Side-chain replacements in a minibinder against an addiction module antidote protein

The target was an addiction module antidote protein from Gammaproteobacteria.

Target sequence: MGKTAEFKTSDYLQSEQDRAEYLKVALESNDDKLILLAMREIIDSMGGMSQLSQDTGLARESLYRTLSKKGNPRFDTLIKLLDYIGLEIDFIPKHKKAV

Starting binder: GPSILKILFALIQRAIDYIFDDDDDDDDTVETVVKRLLPVVERKLKKFNGDKADDIKKEVFKKAKNGNAKERAKAMLELIKAMIKKN

Structure prediction before any mutation:
């Protein structure tokens, strides 16, 4: 067994701060596939879809579909997911970044 | 330290494994994802290091511009790995 065995995303997602930055980078892309991927990877690091379903009461089949490559989460589902992973939405004015 | 480098590495690696290497037939999807991801990576790297990695960034972004989407993403991984090693 070597020091550089296989890549594990969970090694990079151990703190809420790292999870927030991971999702923030994906969000900055404005690409829904990357955003969904980032959300799935965070959830996988926290026990996966089964644990998510158990903790939120959302149906497992609905969660798999919602967080799939072709998923389009409803806004209320997204809010529940962010709360579950320990994050909240903060708004930054778009015009400030131009400076 | 340089957790942003590790975050970028993790996201790009997973994008390669789940979006780019999937059996998705739509080349426009992969090209779109790379087109949206590269500017984010550039901004984060520029903010991270200033001038230190200019030669490395220039070389990798040159490769990133001229390859297909998957090749460009792999070039970004090479840059990030090199920057992690320097820190």
């Amino acid at each position: 067994m070597g020091k550089t065995a296989e890549f594990k995303t969970s090694d990079y997602l151990q703190s809420e701060q790292d999870r927030a930055e991971y999702l923030k980078v994906a969000l900055e892309s404005n690409d829904d596939k990357l955003i969904l991927l980032a959300m799935r990877e965070i959830i996988d690091s926290m026990g996966g879809m089964s644990q998510l379903s158990q903790d939120t009461g959302l149906a497992r089949e609905s969660l798999y579909r919602t967080l799939s490559k072709k998923g389009n989460p409803r806004f209320d589902t997204l809010i529940k997911l962010l709360d579950y992973i320990g994050l909240e939405i903060d708004f930054i004015p778009k015009h400030k970044k131009a400076v | 330290g340089p957790s942003i480098l590790k975050i970028l590495f993790a996201l790009i690696q997973r994008a390669i494994d789940y979006i780019f290497d999937d059996d998705d037939d739509d080349d426009d999807t992969v090209e779109t994802v790379v087109k949206r991801l590269l500017p984010v990576v550039e901004r984060k790297l520029k903010k991270f290091n200033g001038d230190k990695a200019d030669d490395i960034k220039k070389e990798v972004f040159k490769k990133a511009k001229n390859g297909n989407a998957k090749e460009r993403a792999k070039a970004m991984l090479e840059l990030i790995k090199a920057m992690i090693k320097k820190n």

All structures and binding outcomes here were computed with a model, not measured.

Trial 1, Val33Lys + Leu37Trp, made the starting design far less likely to bind, by the model. Both original residues, on the binder's second helix, had rested against target Leu34. Lys33 found no stable partner and Trp37 only grazed the surface, suggesting that this patch preferred compact hydrophobic side chains.

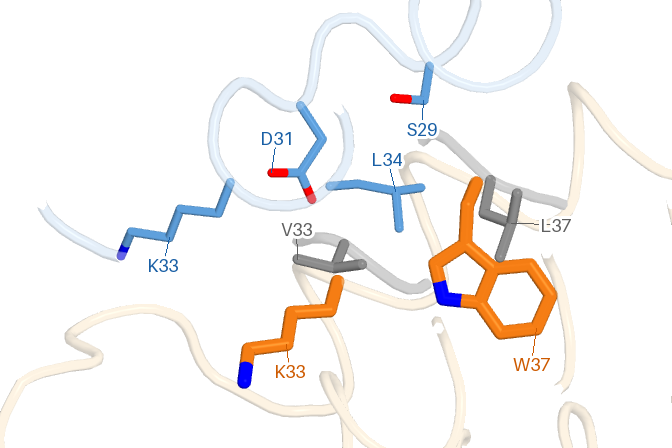
Val33Lys + Leu37Trp, with old side chains gray, new ones orange, and target Ser29, Asp31, Lys33 and Leu34 blue. Each close-up shows one of several predicted models, with close polar atoms joined by dashes; the text follows the consensus of the predictions, so the two can differ.

In trial 2, Lys6Glu + Tyr18Phe + Thr32Ile was predicted to bind much more weakly than the baseline, still the starting design. Binder Lys6 had contacted target Tyr12, and binder Tyr18 target Leu37. No reliable complex emerged, so the charge reversal could not be separated from the other replacements.

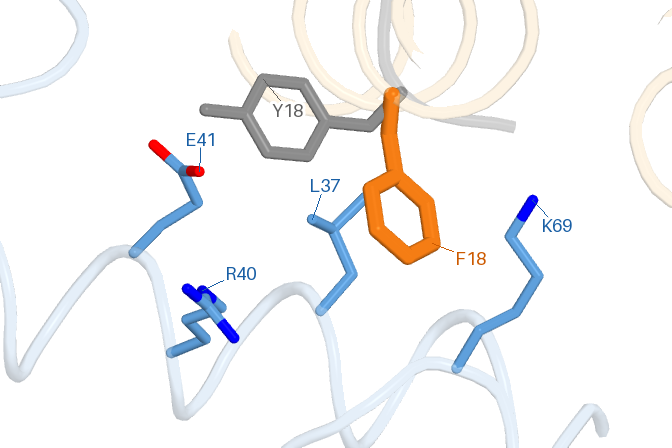
Tyr18Phe beside target Leu37, Arg40, Glu41 and Lys69.

Tyr18Phe + Asp22Ser, trial 3, weakened predicted binding. Phe18 still met target Leu37, but loop position 22 traded its salt bridge with target Lys69 for a hydrogen bond. Losing that charge pair was a plausible cost.

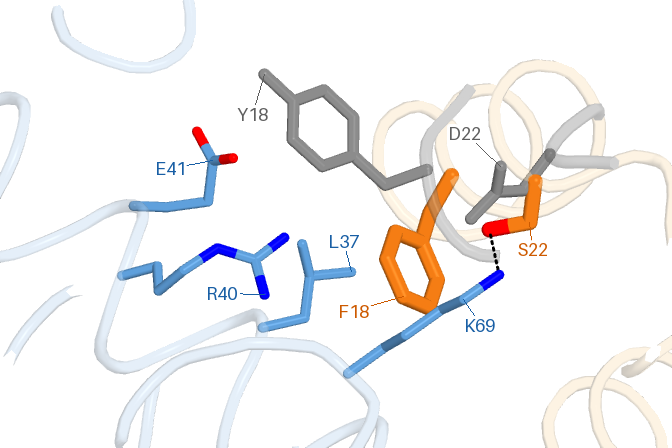
Tyr18Phe + Asp22Ser near target Leu37 and Lys69.

Trial 4 introduced Lys6Leu + Ile7His + Val40His, and the model judged binding far less likely. Ile7, on the binder's first helix, had nestled among target Asp18, Glu21 and Tyr22. A polar ring may have fitted poorly there, although the variant could not be placed with confidence.

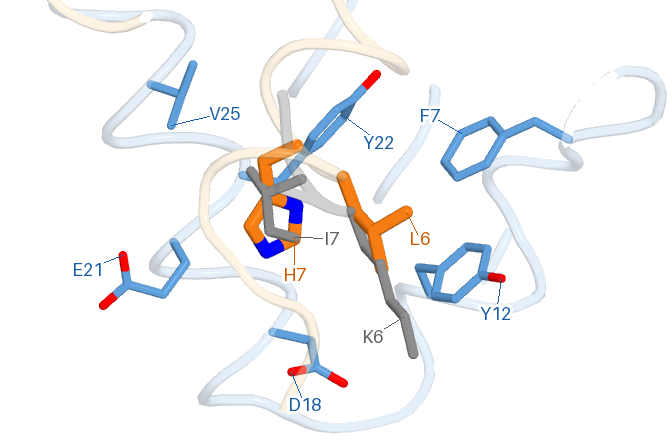
Lys6Leu + Ile7His near target Tyr12, Asp18, Glu21 and Tyr22.

With Lys6Arg + Tyr18Phe + Val33Ile, trial 5 was predicted to bind more weakly. Arg6 and Phe18 preserved their predecessors' contacts, whereas Ile33 lost target Leu34 and only brushed target Asp31. Even one extra carbon at position 33 may have disturbed the fit.

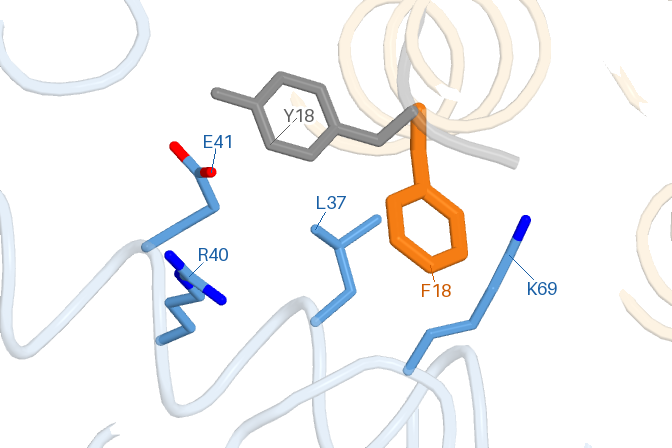
Tyr18Phe with target Leu37, Arg40, Glu41 and Lys69.

Trial 6, Ala10Ile + Ala15Val, left predicted binding about the same and was not kept. Val15 reached target Leu34, while Ile10 gained target Thr9 and Tyr22 but lost target Phe7. Neighboring binder residues also shed contacts, so gains and losses may have cancelled.

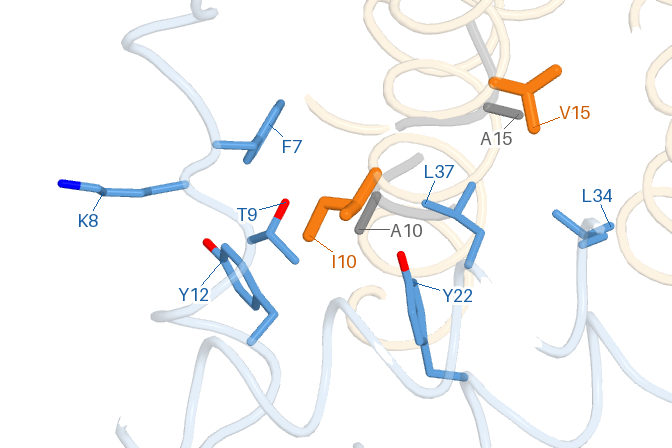
Ala10Ile + Ala15Val among target Phe7, Thr9, Tyr12, Tyr22 and Leu34.

Ile7Val + Leu8Phe made trial 7 much less likely to bind, by the model. The pair shortened the well-surrounded Ile7 and enlarged its neighbor, which had lain against target Val25. Both stayed hydrophobic, hinting that shape mattered, but there was no dependable structure to check.

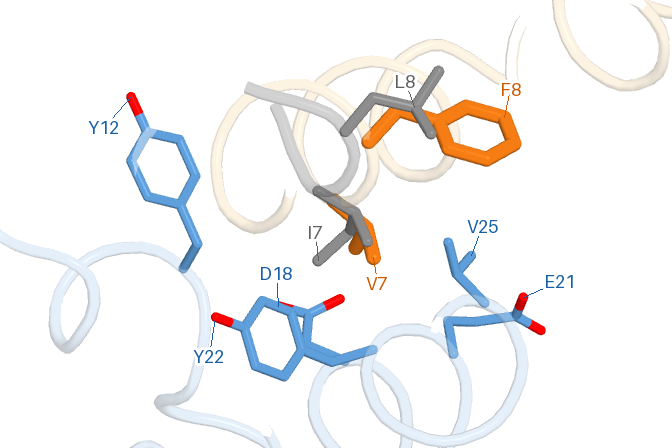
Ile7Val + Leu8Phe near target Glu21, Tyr22 and Val25.

Trial 8 combined Ile7Phe + Tyr18Gln + Lys44Arg, and predicted binding fell sharply. Arginine preserved the charge at position 44, so likelier causes were a bulky ring beside target Tyr22 or a polar amide facing target Leu37. The new contacts remained uncertain.

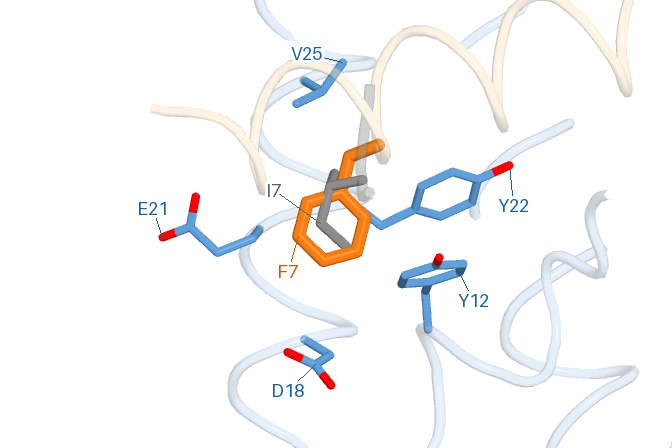
Ile7Phe beside target Asp18, Glu21 and Tyr22.

In trial 9, Ile19Val + Asp22Asn + Arg36Gln was predicted to bind far more weakly. Binder Asp22 and Arg36 had formed salt bridges with target Lys69 and Asp31, respectively. Neutral amides cannot supply those charge pairs, which may be why the model settled on no clear arrangement.

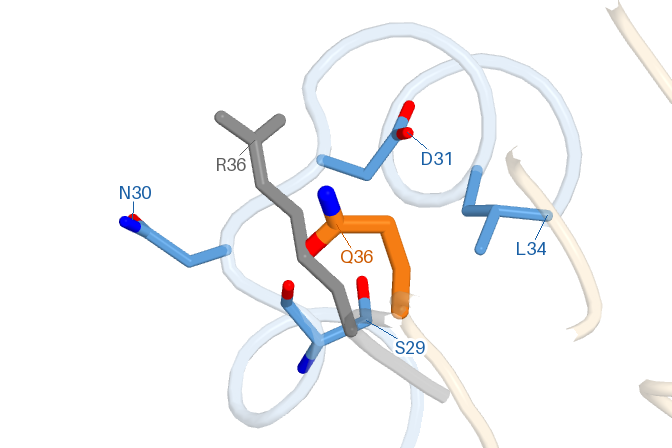
Arg36Gln near target Ser29, Asn30, Asp31 and Leu34.

Trial 10 brought Ile7Leu + Arg36Gln + Val40Pro, with binding far less likely by the model. Binder Val40 had sat against target Glu28 and Ser29. Proline could have distorted the second helix, which also lost the charge facing target Asp31, but no trustworthy complex confirmed this.

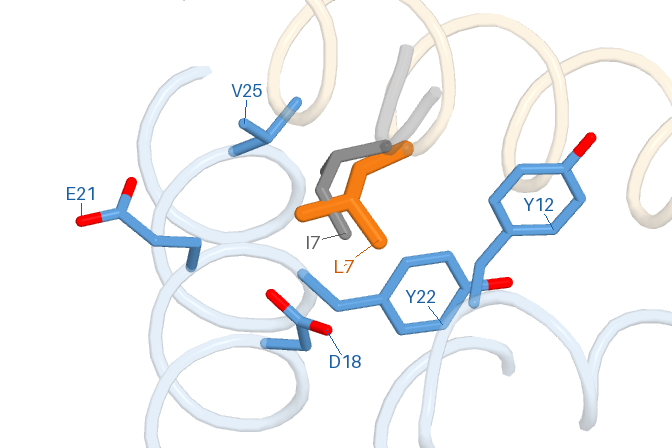
Ile7Leu with target Asp18, Glu21 and Tyr22.

For trial 11, Ile7Leu + Thr32Glu + Lys44Ile, the prediction was much weaker binding. Leu7 kept target Glu21 and Tyr22 but lost target Asp18. Ile44 gave up the salt bridges to target Glu21 and Glu28, and a hydrocarbon side chain probably offered that acidic patch little in return.

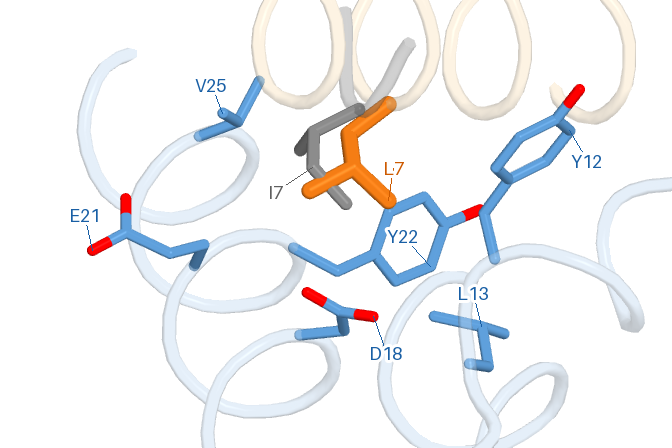
Ile7Leu among target Tyr12, Leu13, Asp18, Glu21 and Tyr22.

Trial 12, Ile4Val + Leu11Lys + Arg14Met, greatly lowered the modelled likelihood of binding. Binder Leu11 had occupied a hydrophobic patch of target Tyr22, Val25 and Ala26, while binder Arg14 paired with target Glu41. The new geometry was unresolved, but adding charge at the first site and removing it at the second could both have hurt.

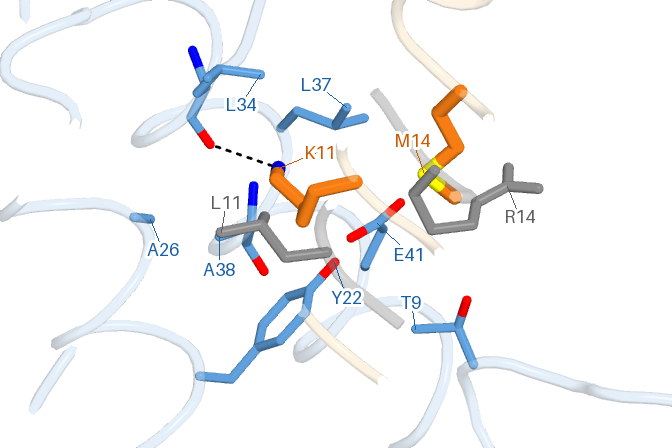
Leu11Lys + Arg14Met near target Tyr22, Ala26, Leu34 and Glu41.

Trial 13, Lys6Arg + Ala15Val, was predicted to bind more tightly and became the baseline. Arg6 stayed against target Tyr12, and Val15 only skimmed target Leu34 and Leu37. Nearby, binder Leu11 exchanged target Ala26 for Leu34. These small shifts did not clearly explain the gain, and each replacement had appeared earlier in a combination that brought no improvement.

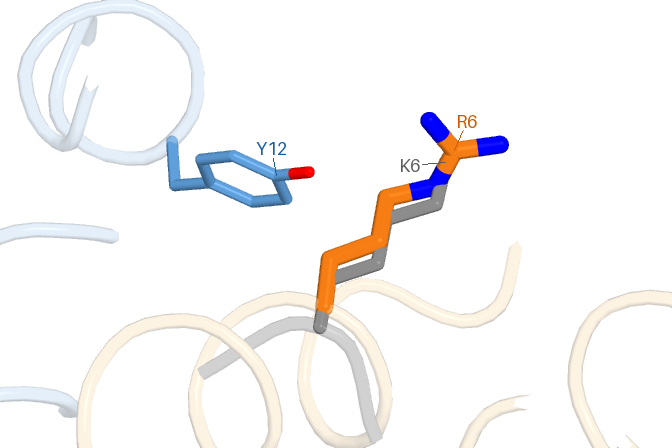
Lys6Arg beside target Tyr12.

In trial 14, Arg14Val + Arg36His + Val40Gly was far less likely to bind than the new baseline, by the model. It removed the arginines paired with target Glu41 and Asp31 and put flexible glycine into a helix. Any of these could have mattered, and the binder's placement was unreliable.

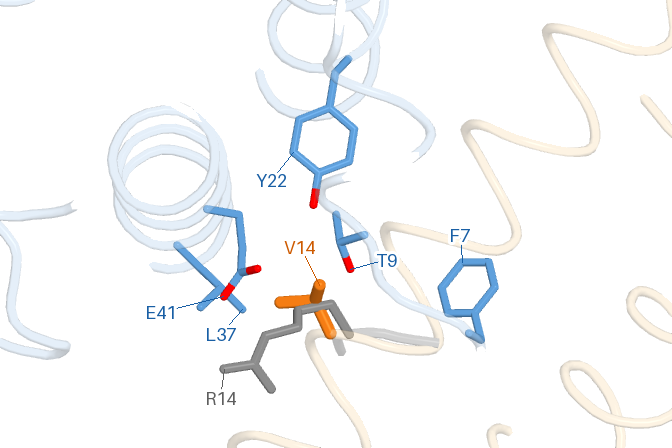
Arg14Val near target Tyr22, Leu37 and Glu41.

Leu11Lys + Arg43Phe + Lys44Met, trial 15, gave much weaker predicted binding. Charge again entered the hydrophobic site around target Val25, while two positive charges disappeared from near target Glu28. Both mismatches were inferred from the baseline, since the variant yielded no convincing complex.

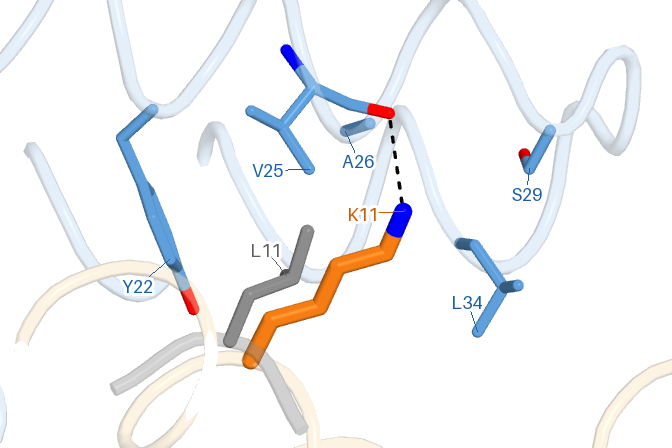
Leu11Lys among target Tyr22, Val25, Ala26 and Leu34.

With Leu11Phe + Tyr18Phe + Lys44Arg, trial 16 was more likely to bind, by the model, and all three replacements joined the baseline. Phe11 held target Tyr22, Val25 and Leu34 and added Ala26, suggesting that the ring filled the patch more fully. Phe18 lost tyrosine's hydrogen bond to target Arg40 but gained target Leu34, and Arg44 kept both glutamate salt bridges. No replacement was tested alone, so none could take sole credit.

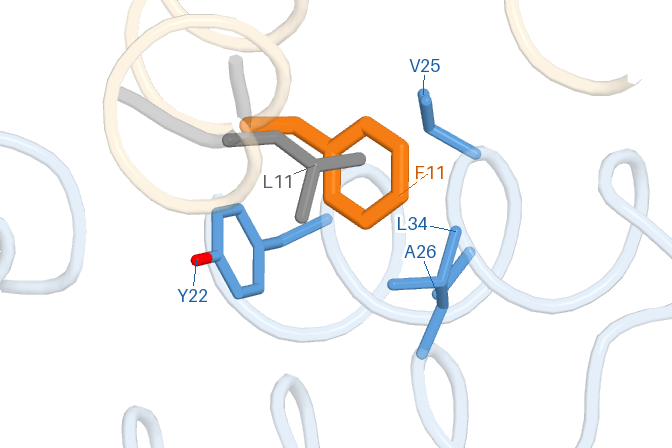
Leu11Phe among target Tyr22, Val25, Ala26 and Leu34.

Trial 17, Ser3Arg + Arg14Ser + Ile80Leu, was predicted to bind far more weakly. Arg3 gained a salt bridge to target Asp18, while Ser14 hydrogen-bonded to target Tyr22 but lost the bridge to target Glu41. Binder position 80 made no lasting contact either way. The new bonds apparently could not offset losing Arg14 and a further bridge from binder Asp25 to target Lys69.

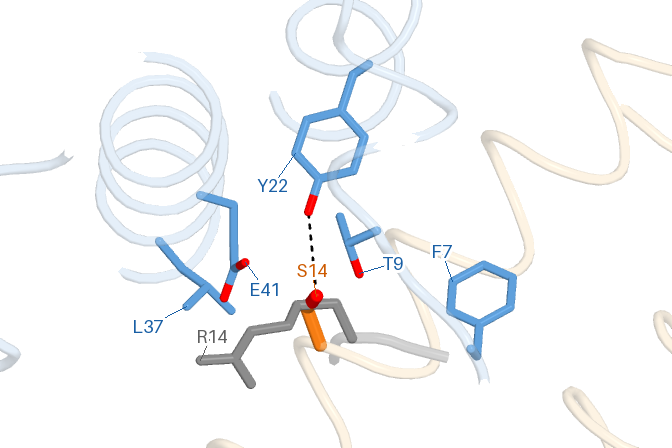
Arg14Ser near target Tyr22, Leu37 and Glu41.

The best design overall came from trial 16 and carried Lys6Arg + Leu11Phe + Ala15Val + Tyr18Phe + Lys44Arg.

Final binder: GPSILRILFAFIQRVIDFIFDDDDDDDDTVETVVKRLLPVVERRLKKFNGDKADDIKKEVFKKAKNGNAKERAKAMLELIKAMIKKN

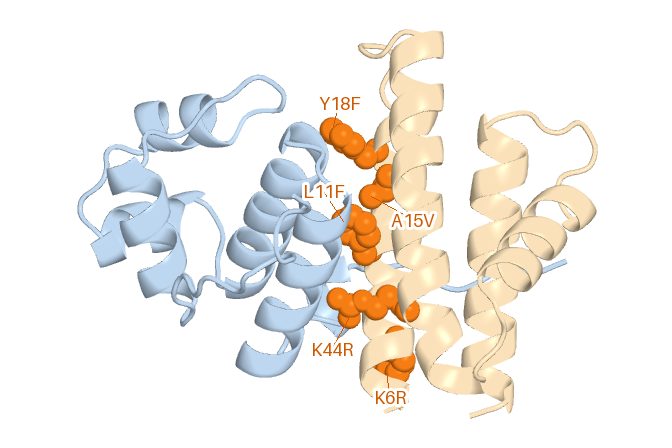
The whole final complex, with the target pale blue, the binder pale orange and side chains that differ from the start as orange spheres.

The predictions favored a hydrophobic face on the binder's first helix: Ile7 against target Tyr12 and Tyr22, Phe11 across target Tyr22, Val25, Ala26 and Leu34, and Val15 and Phe18 also meeting target Leu34. On the second helix, they favored keeping compact valines at 33 and 40.

Around this face, they favored complementary charges: binder Arg14 with target Glu41, binder Arg36 with target Asp31, a positive residue at binder position 44 with target Glu21 and Glu28, and binder Asp22 with target Lys69. Because replacements always came in groups, the cautions are inferences: avoid reshaping binder Ile7, putting charge at position 11, enlarging Val33, placing proline or glycine at 40, or neutralizing those salt bridges.